# Reading a nanobody interface with MUS81

Target, crossover junction endonuclease MUS81 from fabids (possibly a single domain): MTVSDVFSIQLMQVPQVTEEVALAVLDLYPTLLSLARAYSLLESDVAAQEEMLRTQSNNVVNAGASKNIFHLVWGN

Starting nanobody: QVQLQESGGGLVQAGGSLRLSCAASGRTISDLQLGWFRQAPGKEREFVAAVSRLGIITYNADSVKGRFTISRDNAKNTVSLQMNSLKPEDTAVYYCAAWRYGIRTRGEYDYWGQGTQVTVSS

The predicted pose of the binder on its target:
Amino acid sequence: MTVSDVFSIQLMQVPQVTEEVALAVLDLYPTLLSLARAYSLLESDVAAQEEMLRTQSNNVVNAGASKNIFHLVWGN
Amino acid sequence: QVQLQESGGGLVQAGGSLRLSCAASGRTISDLQLGWFRQAPGKEREFVAAVSRLGIITYNADSVKGRFTISRDNAKNTVSLQMNSLKPEDTAVYYCAAWRYGIRTRGEYDYWGQGTQVTVSS
Repeated sequence: MTVSDVFSIQLMQVPQVTEEVALAVLDLYPTLLSLARAYSLLESDVAAQEEMLRTQSNNVVNAGASKNIFHLVWGN
Repeated sequence: QVQLQESGGGLVQAGGSLRLSCAASGRTISDLQLGWFRQAPGKEREFVAAVSRLGIITYNADSVKGRFTISRDNAKNTVSLQMNSLKPEDTAVYYCAAWRYGIRTRGEYDYWGQGTQVTVSS
């Protein structure tokens, strides 16, 4: 089991995140740190942060999954 | 570090096709996102197409959608852009780029090629 496999499993515990969605996230951002850094570059633009993975994945990550991942990883 | 070199540019008639290639040296590009950008004289550099690290995600700018196809060959350490149905407005210097995370991010792109001229005559 690789580090990417562990991150994928953790992502799939997020509501609306399927295996396909998790792989698309890993394709863009292979680690939690890399994903969190991407959110930080959007500063306080919550709308952009919520949509980031949806837009970058060309809708492979649906809107619900994109929002849920952001709030779990960076939000609150 | 990565060094990128484009090839395949040239002069072509409107409606024609060209295939651009970008060869990387220094290290493999299998862990990088890859893309093509272009810049016409007096204009800002604009995004053309990108392919994700694992190849799961491809993205084309609206202006080239349906006409251009990006592909990567990790074994050959290359990325290519097949350009069909070319128009005079596609005339530009085309740049290969590579970066670590995301696609169409507003972050920094880690590596750029020198560019190859594509001229589409009417």

The site spans the target's helical residues Leu23, Ala24, Leu26, Asp27, Leu28, Ser34, Thr55, Gln56 and Ser57, and its loop residues Tyr29, Pro30, Asn58 and Val60. Numbering runs sequentially along each chain, without an antibody scheme. All structures and binding changes here are computed predictions, not observations. Each mutant is made from the running best and compared with it.

## Mutant 1

Would leucine in place of CDR2's Ile57 hurt how this binder sticks to the target?

Result: Yes, it is predicted to hurt. Both side chains rest against the target's Leu28 and Ser57, and leucine also reaches Val60. The contacts do not explain the loss, though isoleucine's branching may fit better.

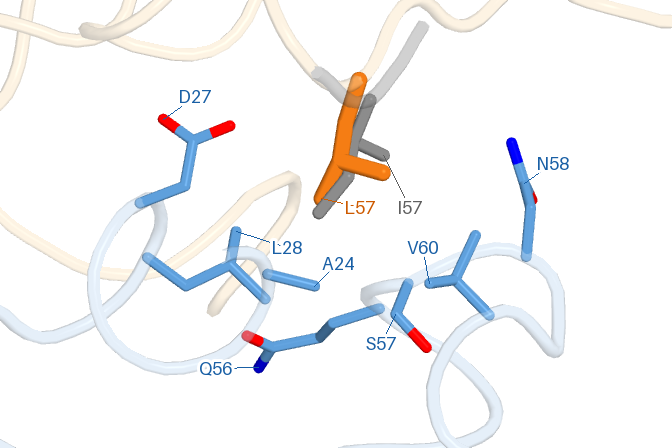
Leucine (orange) in place of Ile57 (gray), near the target's Leu28, Ser57 and Val60 (blue). Dashes in these pictures mark polar contacts in a single prediction; the description keeps to bonds found in a majority of the models.

## Mutant 2

Does leucine in place of CDR2's Thr58 favour binding or disfavour it?

Result: It strongly disfavours predicted binding, and no reliable pose emerges. Thr58 hydrogen-bonds to the target's Asn58 through its backbone, so its side chain may matter indirectly, by keeping that backbone aligned.

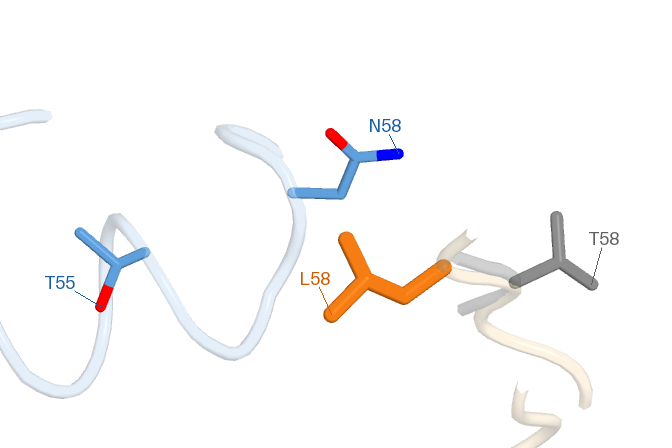
Leucine in place of Thr58, overlaid on the earlier pose beside the target's Thr55 and Asn58.

## Mutant 3

How is the bound state affected by serine in place of CDR1's Thr28, with arginine and glutamine in place of CDR2's Ile56 and Tyr59?

Result: The modelled bound state is stabilised, making this the running best. Binder position 28 has no steady contact before or after. Arg56 keeps isoleucine's contacts with the target's Leu23 and Asp27 while bringing positive charge near that acid. Gln59 still lies against the target's Asn58 and adds hydrogen bonds to the backbone of its Thr55 and Gln56. No single substitution can be credited.

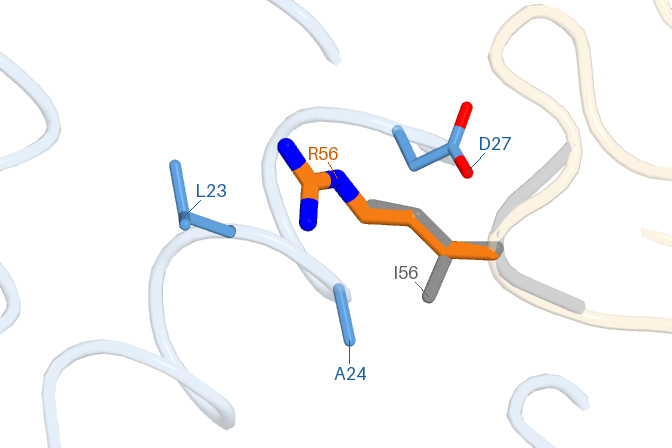
Arginine in place of Ile56, near the target's Leu23, Ala24 and Asp27.

## Mutant 4

Does leucine in place of CDR2's Arg53 reduce the binder's affinity?

Result: Yes, predicted affinity falls sharply. Arginine hydrogen-bonds to the backbone of the target's Leu26 and Asp27. Leucine keeps main-chain bonding to Asp27 and touches the target's Pro30, but its side chain cannot donate hydrogen bonds, a likely cause of the loss.

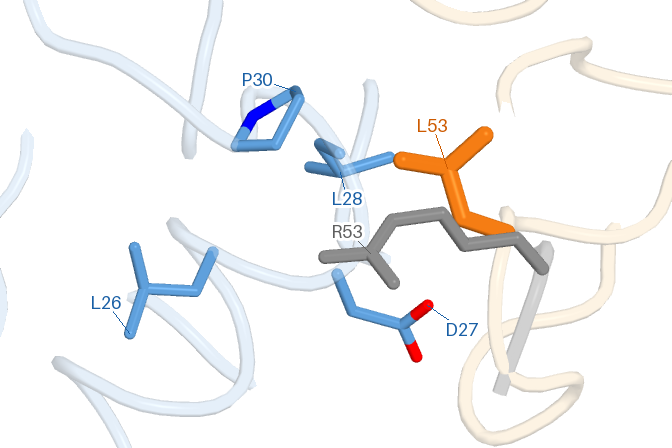
Leucine in place of Arg53, near the target's Leu26, Asp27 and Pro30.

## Mutant 5

Would asparagine in place of CDR1's Gln33, with alanine and asparagine in place of CDR2's Arg53 and Ile57, hurt binding?

Result: Yes, the model expects harm. The shorter side chains at 33 and 53 give up their hydrogen bonds to the target's backbone and only graze its Asp27. Asn57 trades packing on the target's Ala24, Leu28 and Ser57 for a hydrogen bond to its Gln56 backbone. Any of these could contribute.

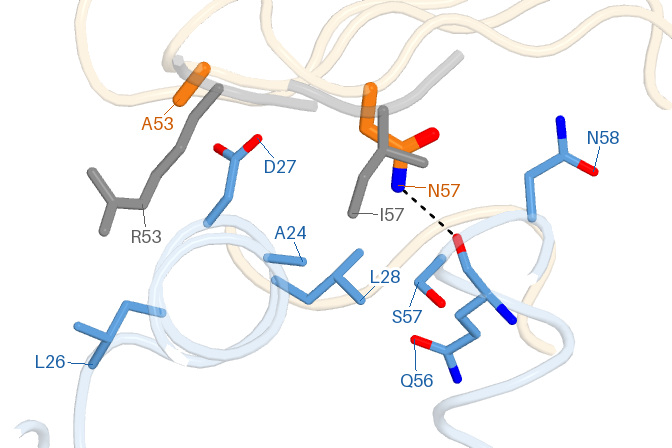
Asparagine in place of Ile57 and alanine in place of Arg53, around the target's Asp27, Leu28 and Gln56.

## Mutant 6

Does glycine in place of CDR2's Ser52 favour binding or disfavour it?

Result: The prediction strongly disfavours it. Serine packs against and hydrogen-bonds to the target's Asp27, while glycine hardly reaches it. New backbone bonds from the binder's Arg53 and Gly55 apparently cannot replace a hydroxyl aimed at this acid.

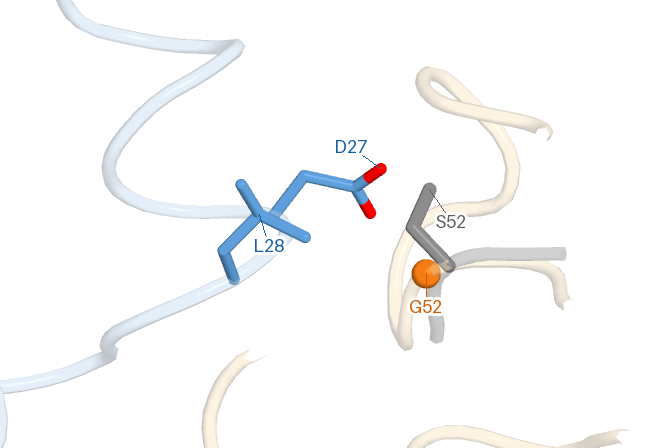
Glycine in place of Ser52, beside the target's Asp27 and Leu28.

## Mutant 7

How would you characterise the impact of lysine in place of CDR2's Arg56?

Result: The modelled bound state is essentially unaltered, and arginine stays. Lysine preserves the packing on the target's Leu23 and Asp27 and the backbone bond to Asp27. Either long, positive side chain seems to serve.

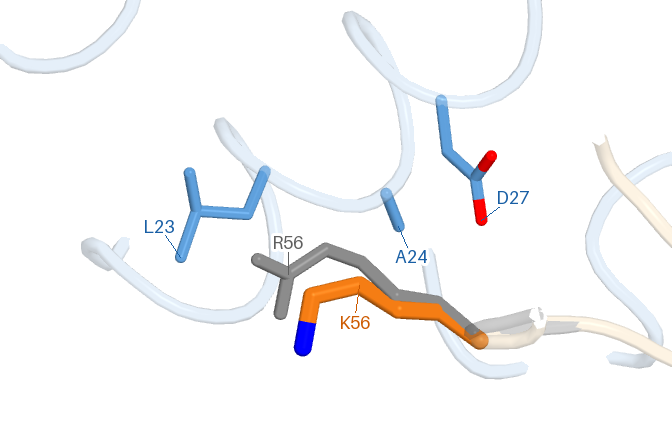
Lysine in place of Arg56, near the target's Leu23 and Asp27.

## Mutant 8

Does glutamate in place of Arg56 reduce affinity?

Result: Yes, computed affinity drops steeply, with no trustworthy pose. This position lies against the target's Asp27 and accommodates isoleucine, arginine and lysine, so repulsion between two acids is a plausible cause.

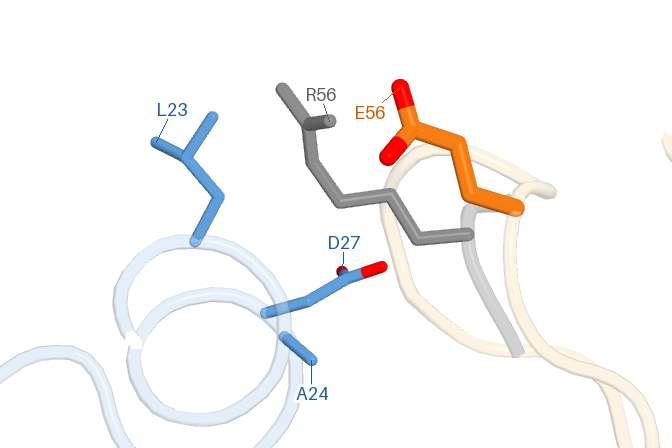
Glutamate in place of Arg56, overlaid on the earlier pose near the target's Leu23 and Asp27.

## Mutant 9

Would threonine and glutamate in place of CDR2's Ser52 and Ile57, with arginine in place of CDR3's Ile103, hurt binding?

Result: Yes, it is predicted to hurt badly, and the binder cannot be placed confidently. Both isoleucines normally pack on the target's Leu28, where charges may be unwelcome. Threonine might also crowd the target's Asp27, but the effects cannot be separated.

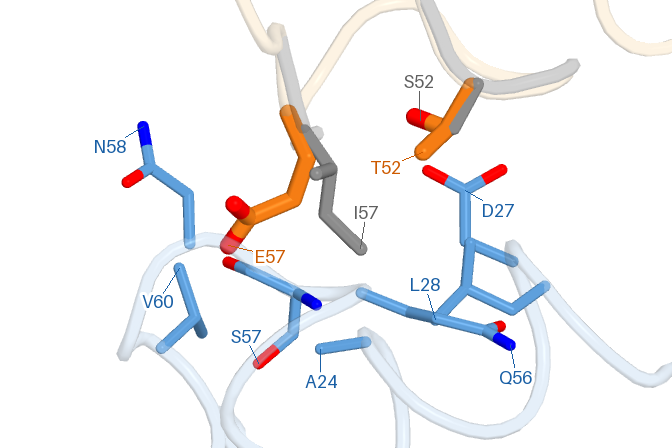
Glutamate in place of Ile57 and threonine in place of Ser52, overlaid on the earlier pose around the target's Asp27 and Leu28.

## Mutant 10

Is binding favoured by aspartate in place of CDR2's Gly55, with valines in place of CDR3's Gly102 and Ile103?

Result: No, it is heavily disfavoured in the model. Val102 touches the target's Leu28, Tyr29 and Gln56 but loses glycine's backbone-to-backbone bond with Leu28. Val103 leaves Leu28 for the target's Ala38 and Leu41, and the binder's Gln33 loses its hydrogen bonds. Added bulk at 102 may displace the loop, while Asp55, though barely in contact, brings negative charge near the target's Asp27.

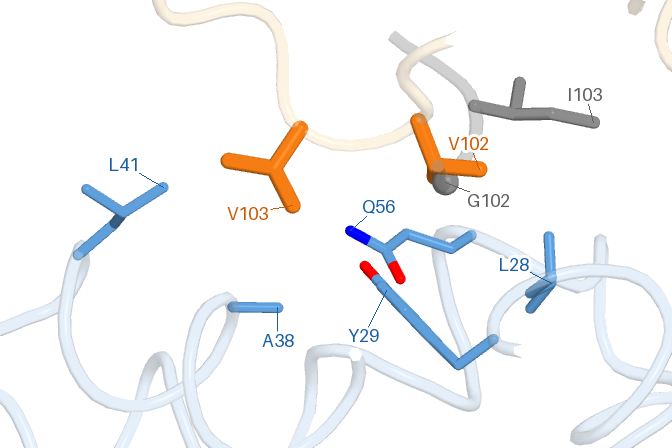
Valines in place of Gly102 and Ile103, among the target's Leu28, Tyr29, Ala38, Leu41 and Gln56.

## Mutant 11

What happens to the bound state with glycine in place of Ser52, plus glutamate and leucine in place of CDR3's Arg100 and Ile103?

Result: The predicted complex is greatly destabilised. Glu100 loses arginine's faint contact with the target's Leu28, and Leu103 leaves that residue too, only brushing the target's Tyr29 and Gln56. Gly52 again forfeits the bond to the target's Asp27, which could alone account for the outcome.

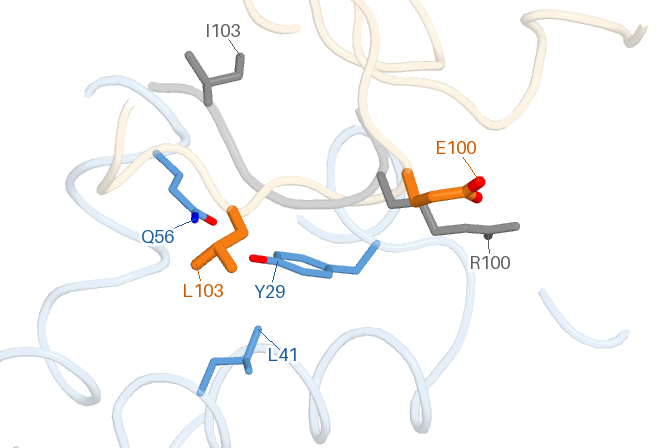
Leucine in place of Ile103 and glutamate in place of Arg100, with the old binder overlaid on the new pose near the target's Tyr29, Leu41 and Gln56.

## Mutant 12

Do aspartates in place of Arg53 and Arg56, with isoleucine in place of Leu54, all in CDR2, reduce affinity?

Result: Yes, predicted affinity is far lower. The binder adopts a different pose, and all three positions leave the target's Asp27. Asp53 forms a salt bridge with the target's Arg37 instead. The now acidic loop is probably repelled from its original site.

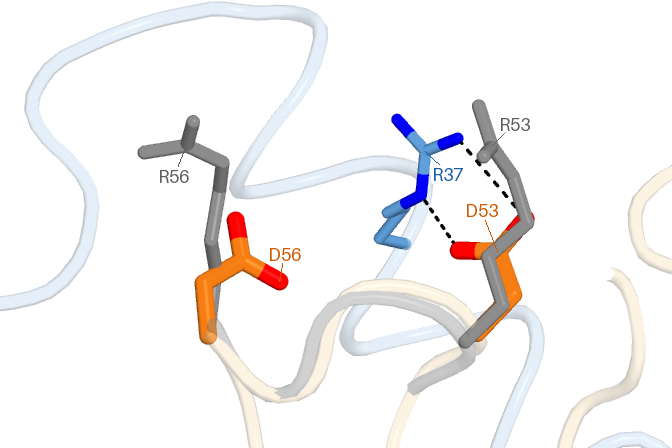
Aspartates in place of Arg53 and Arg56, with the old binder overlaid on the new pose near the target's Arg37.

## Mutant 13

Would isoleucine in place of CDR3's Thr105 hurt binding?

Result: No, it is predicted to help, and this becomes the running best. Both the polar threonine and the hydrophobic isoleucine only skim the target's Gln56, so the contacts leave the gain unexplained.

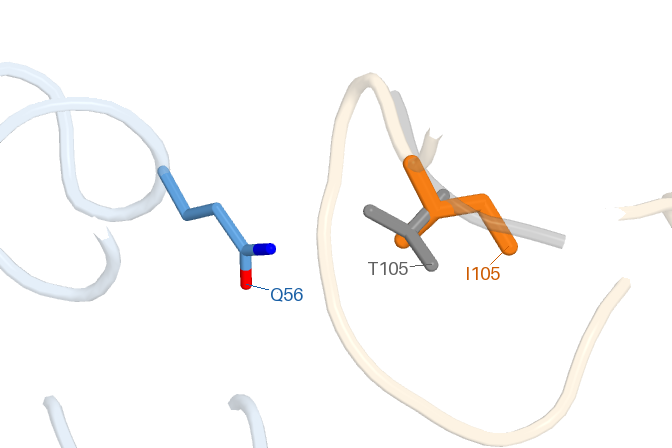
Isoleucine in place of Thr105, near the target's Gln56.

## Mutant 14

Is binding favoured by glutamine in place of CDR2's Leu54, with serine and phenylalanine in place of CDR3's Arg100 and Tyr101?

Result: No, the model disfavours it. Gln54 keeps leucine's contacts with the target's Asp27, and position 100 remains marginal. Phe101, lacking the hydroxyl, still packs on the target's Tyr29 and Ser34 but exchanges Pro30 for Arg37. The binder's Arg53 also loses a bond to Asp27, and no single cause stands out.

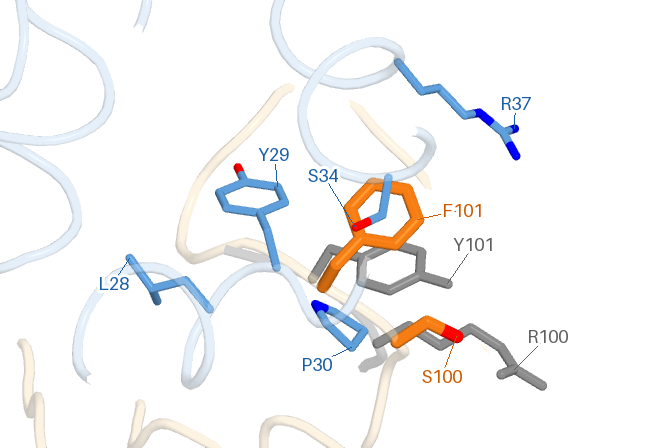
Phenylalanine in place of Tyr101 and serine in place of Arg100, near the target's Tyr29, Pro30, Ser34 and Arg37.

## Mutant 15

How is the bound state affected by glycine and arginine in place of Ser52 and Leu54, with tyrosine in place of CDR3's Glu108?

Result: It is severely destabilised in the model. Arg54 keeps a backbone bond to the target's Asp27 but loses leucine's packing and forms no salt bridge. Position 108 has no steady contact either way. The missing Ser52 hydroxyl is again a sufficient explanation.

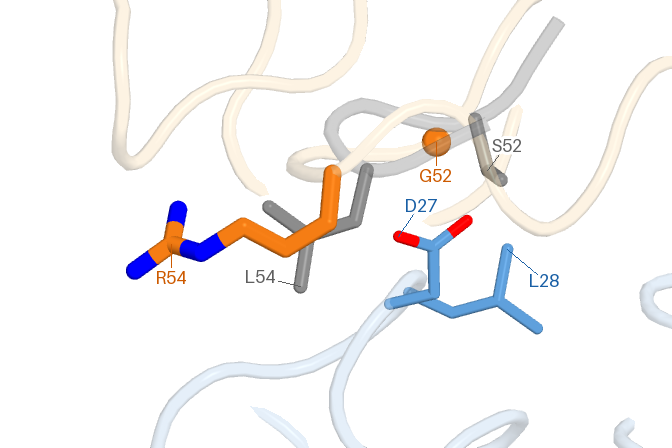
Glycine in place of Ser52 and arginine in place of Leu54, near the target's Asp27 and Leu28.

## Mutant 16

Does tyrosine in place of Gln33, with glycine in place of Ser52 and lysine in place of Arg53, reduce affinity?

Result: Yes, expected affinity falls greatly, and no dependable pose is found. All three original binder residues hydrogen-bond to the target's Asp27 or its neighbours. Since Gly52 is damaging alone, this says little about tyrosine or lysine.

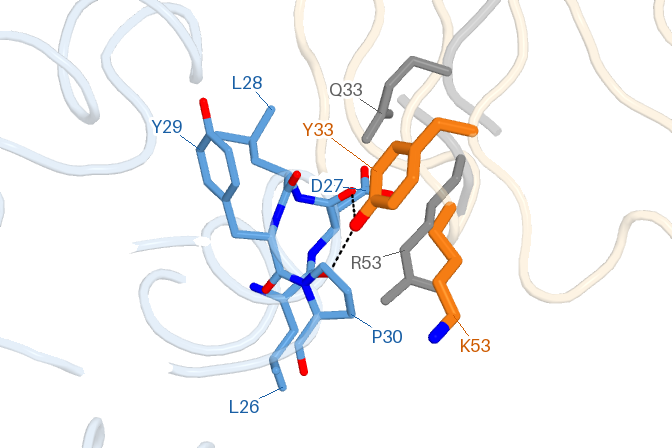
Tyrosine in place of Gln33 and lysine in place of Arg53, near the target's Leu26, Asp27 and Leu28.

## Mutant 17

Would arginine in place of Ile57 hurt binding?

Result: Yes, the predicted harm is large, with no convincing pose. Isoleucine nestles against the target's Ala24, Leu28 and Ser57, a largely nonpolar patch that probably suits neither arginine's length nor its charge.

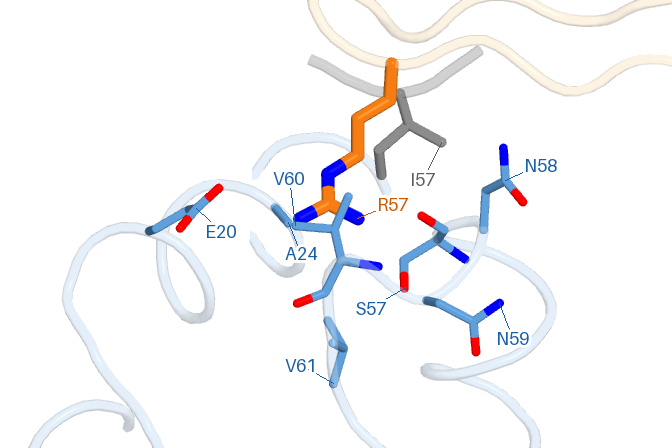
Arginine in place of Ile57, overlaid on the earlier pose near the target's Ala24, Ser57 and Val60.

## Mutant 18

Does tyrosine in place of Leu54 favour binding or disfavour it?

Result: It favours predicted binding and becomes the running best. Tyrosine still packs on the target's Asp27, but the backbone bond to that acid shifts from binder position 54 to Gly55, and the binder's Arg56 gains a salt bridge with it. Arg53 picks up the target's Pro30, while it and Gln33 shed some hydrogen bonds. The ring may reseat CDR2 for better charge pairing.

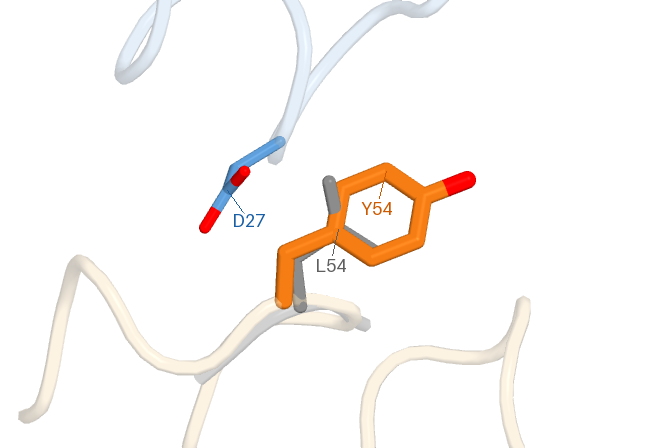
Tyrosine in place of Leu54, beside the target's Asp27.

## Mutant 19

How would you characterise the impact of asparagine in place of Arg53?

Result: The modelled bound state is markedly destabilised. Asparagine bonds to the target's Asp27 only through its main chain, losing arginine's side-chain bond and its packing on Asp27 and Pro30. The binder's Gly102 also lets go of the target's Leu28. Polarity apparently cannot replace arginine's reach and charge.

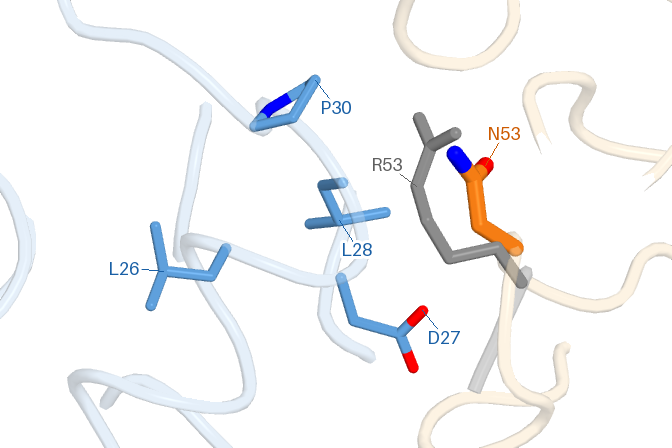
Asparagine in place of Arg53, near the target's Asp27 and Pro30.

## What this target wants

The overall best is mutant 18, carrying Ser28, Tyr54, Arg56, Gln59 and Ile105. It is predicted to bind far better than the starting nanobody, with a confidently modelled interface.

Final sequence: QVQLQESGGGLVQAGGSLRLSCAASGRSISDLQLGWFRQAPGKEREFVAAVSRYGRITQNADSVKGRFTISRDNAKNTVSLQMNSLKPEDTAVYYCAAWRYGIRIRGEYDYWGQGTQVTVSS

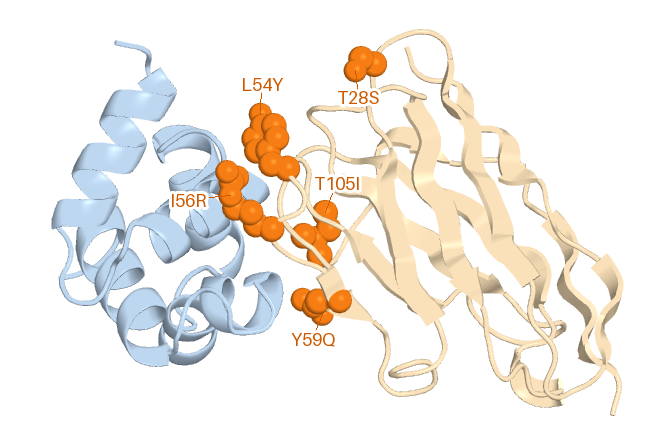
The final complex, with the target pale blue, the binder pale orange and the changed side chains as orange spheres.

The predictions favour a CDR2 wrapped around the target's Asp27, with a serine hydroxyl at binder position 52, arginine at 53, tyrosine at 54 and a long, positive side chain at 56. They also favour isoleucine at 57 against the target's Ala24 and Leu28, threonine at 58 and, for unclear reasons, isoleucine at 105.

The binder's Gln33 and Gln59 bond to the target's backbone, Tyr101 covers its Tyr29, Pro30 and Ser34, and Gly102 and Ile103 hold its Leu28. These look worth keeping, although they are changed only in combinations.

The predictions argue against acids near the target's Asp27, glycine at binder position 52, shorter replacements for Arg53, leucine at 58, and charge or altered branching at 57.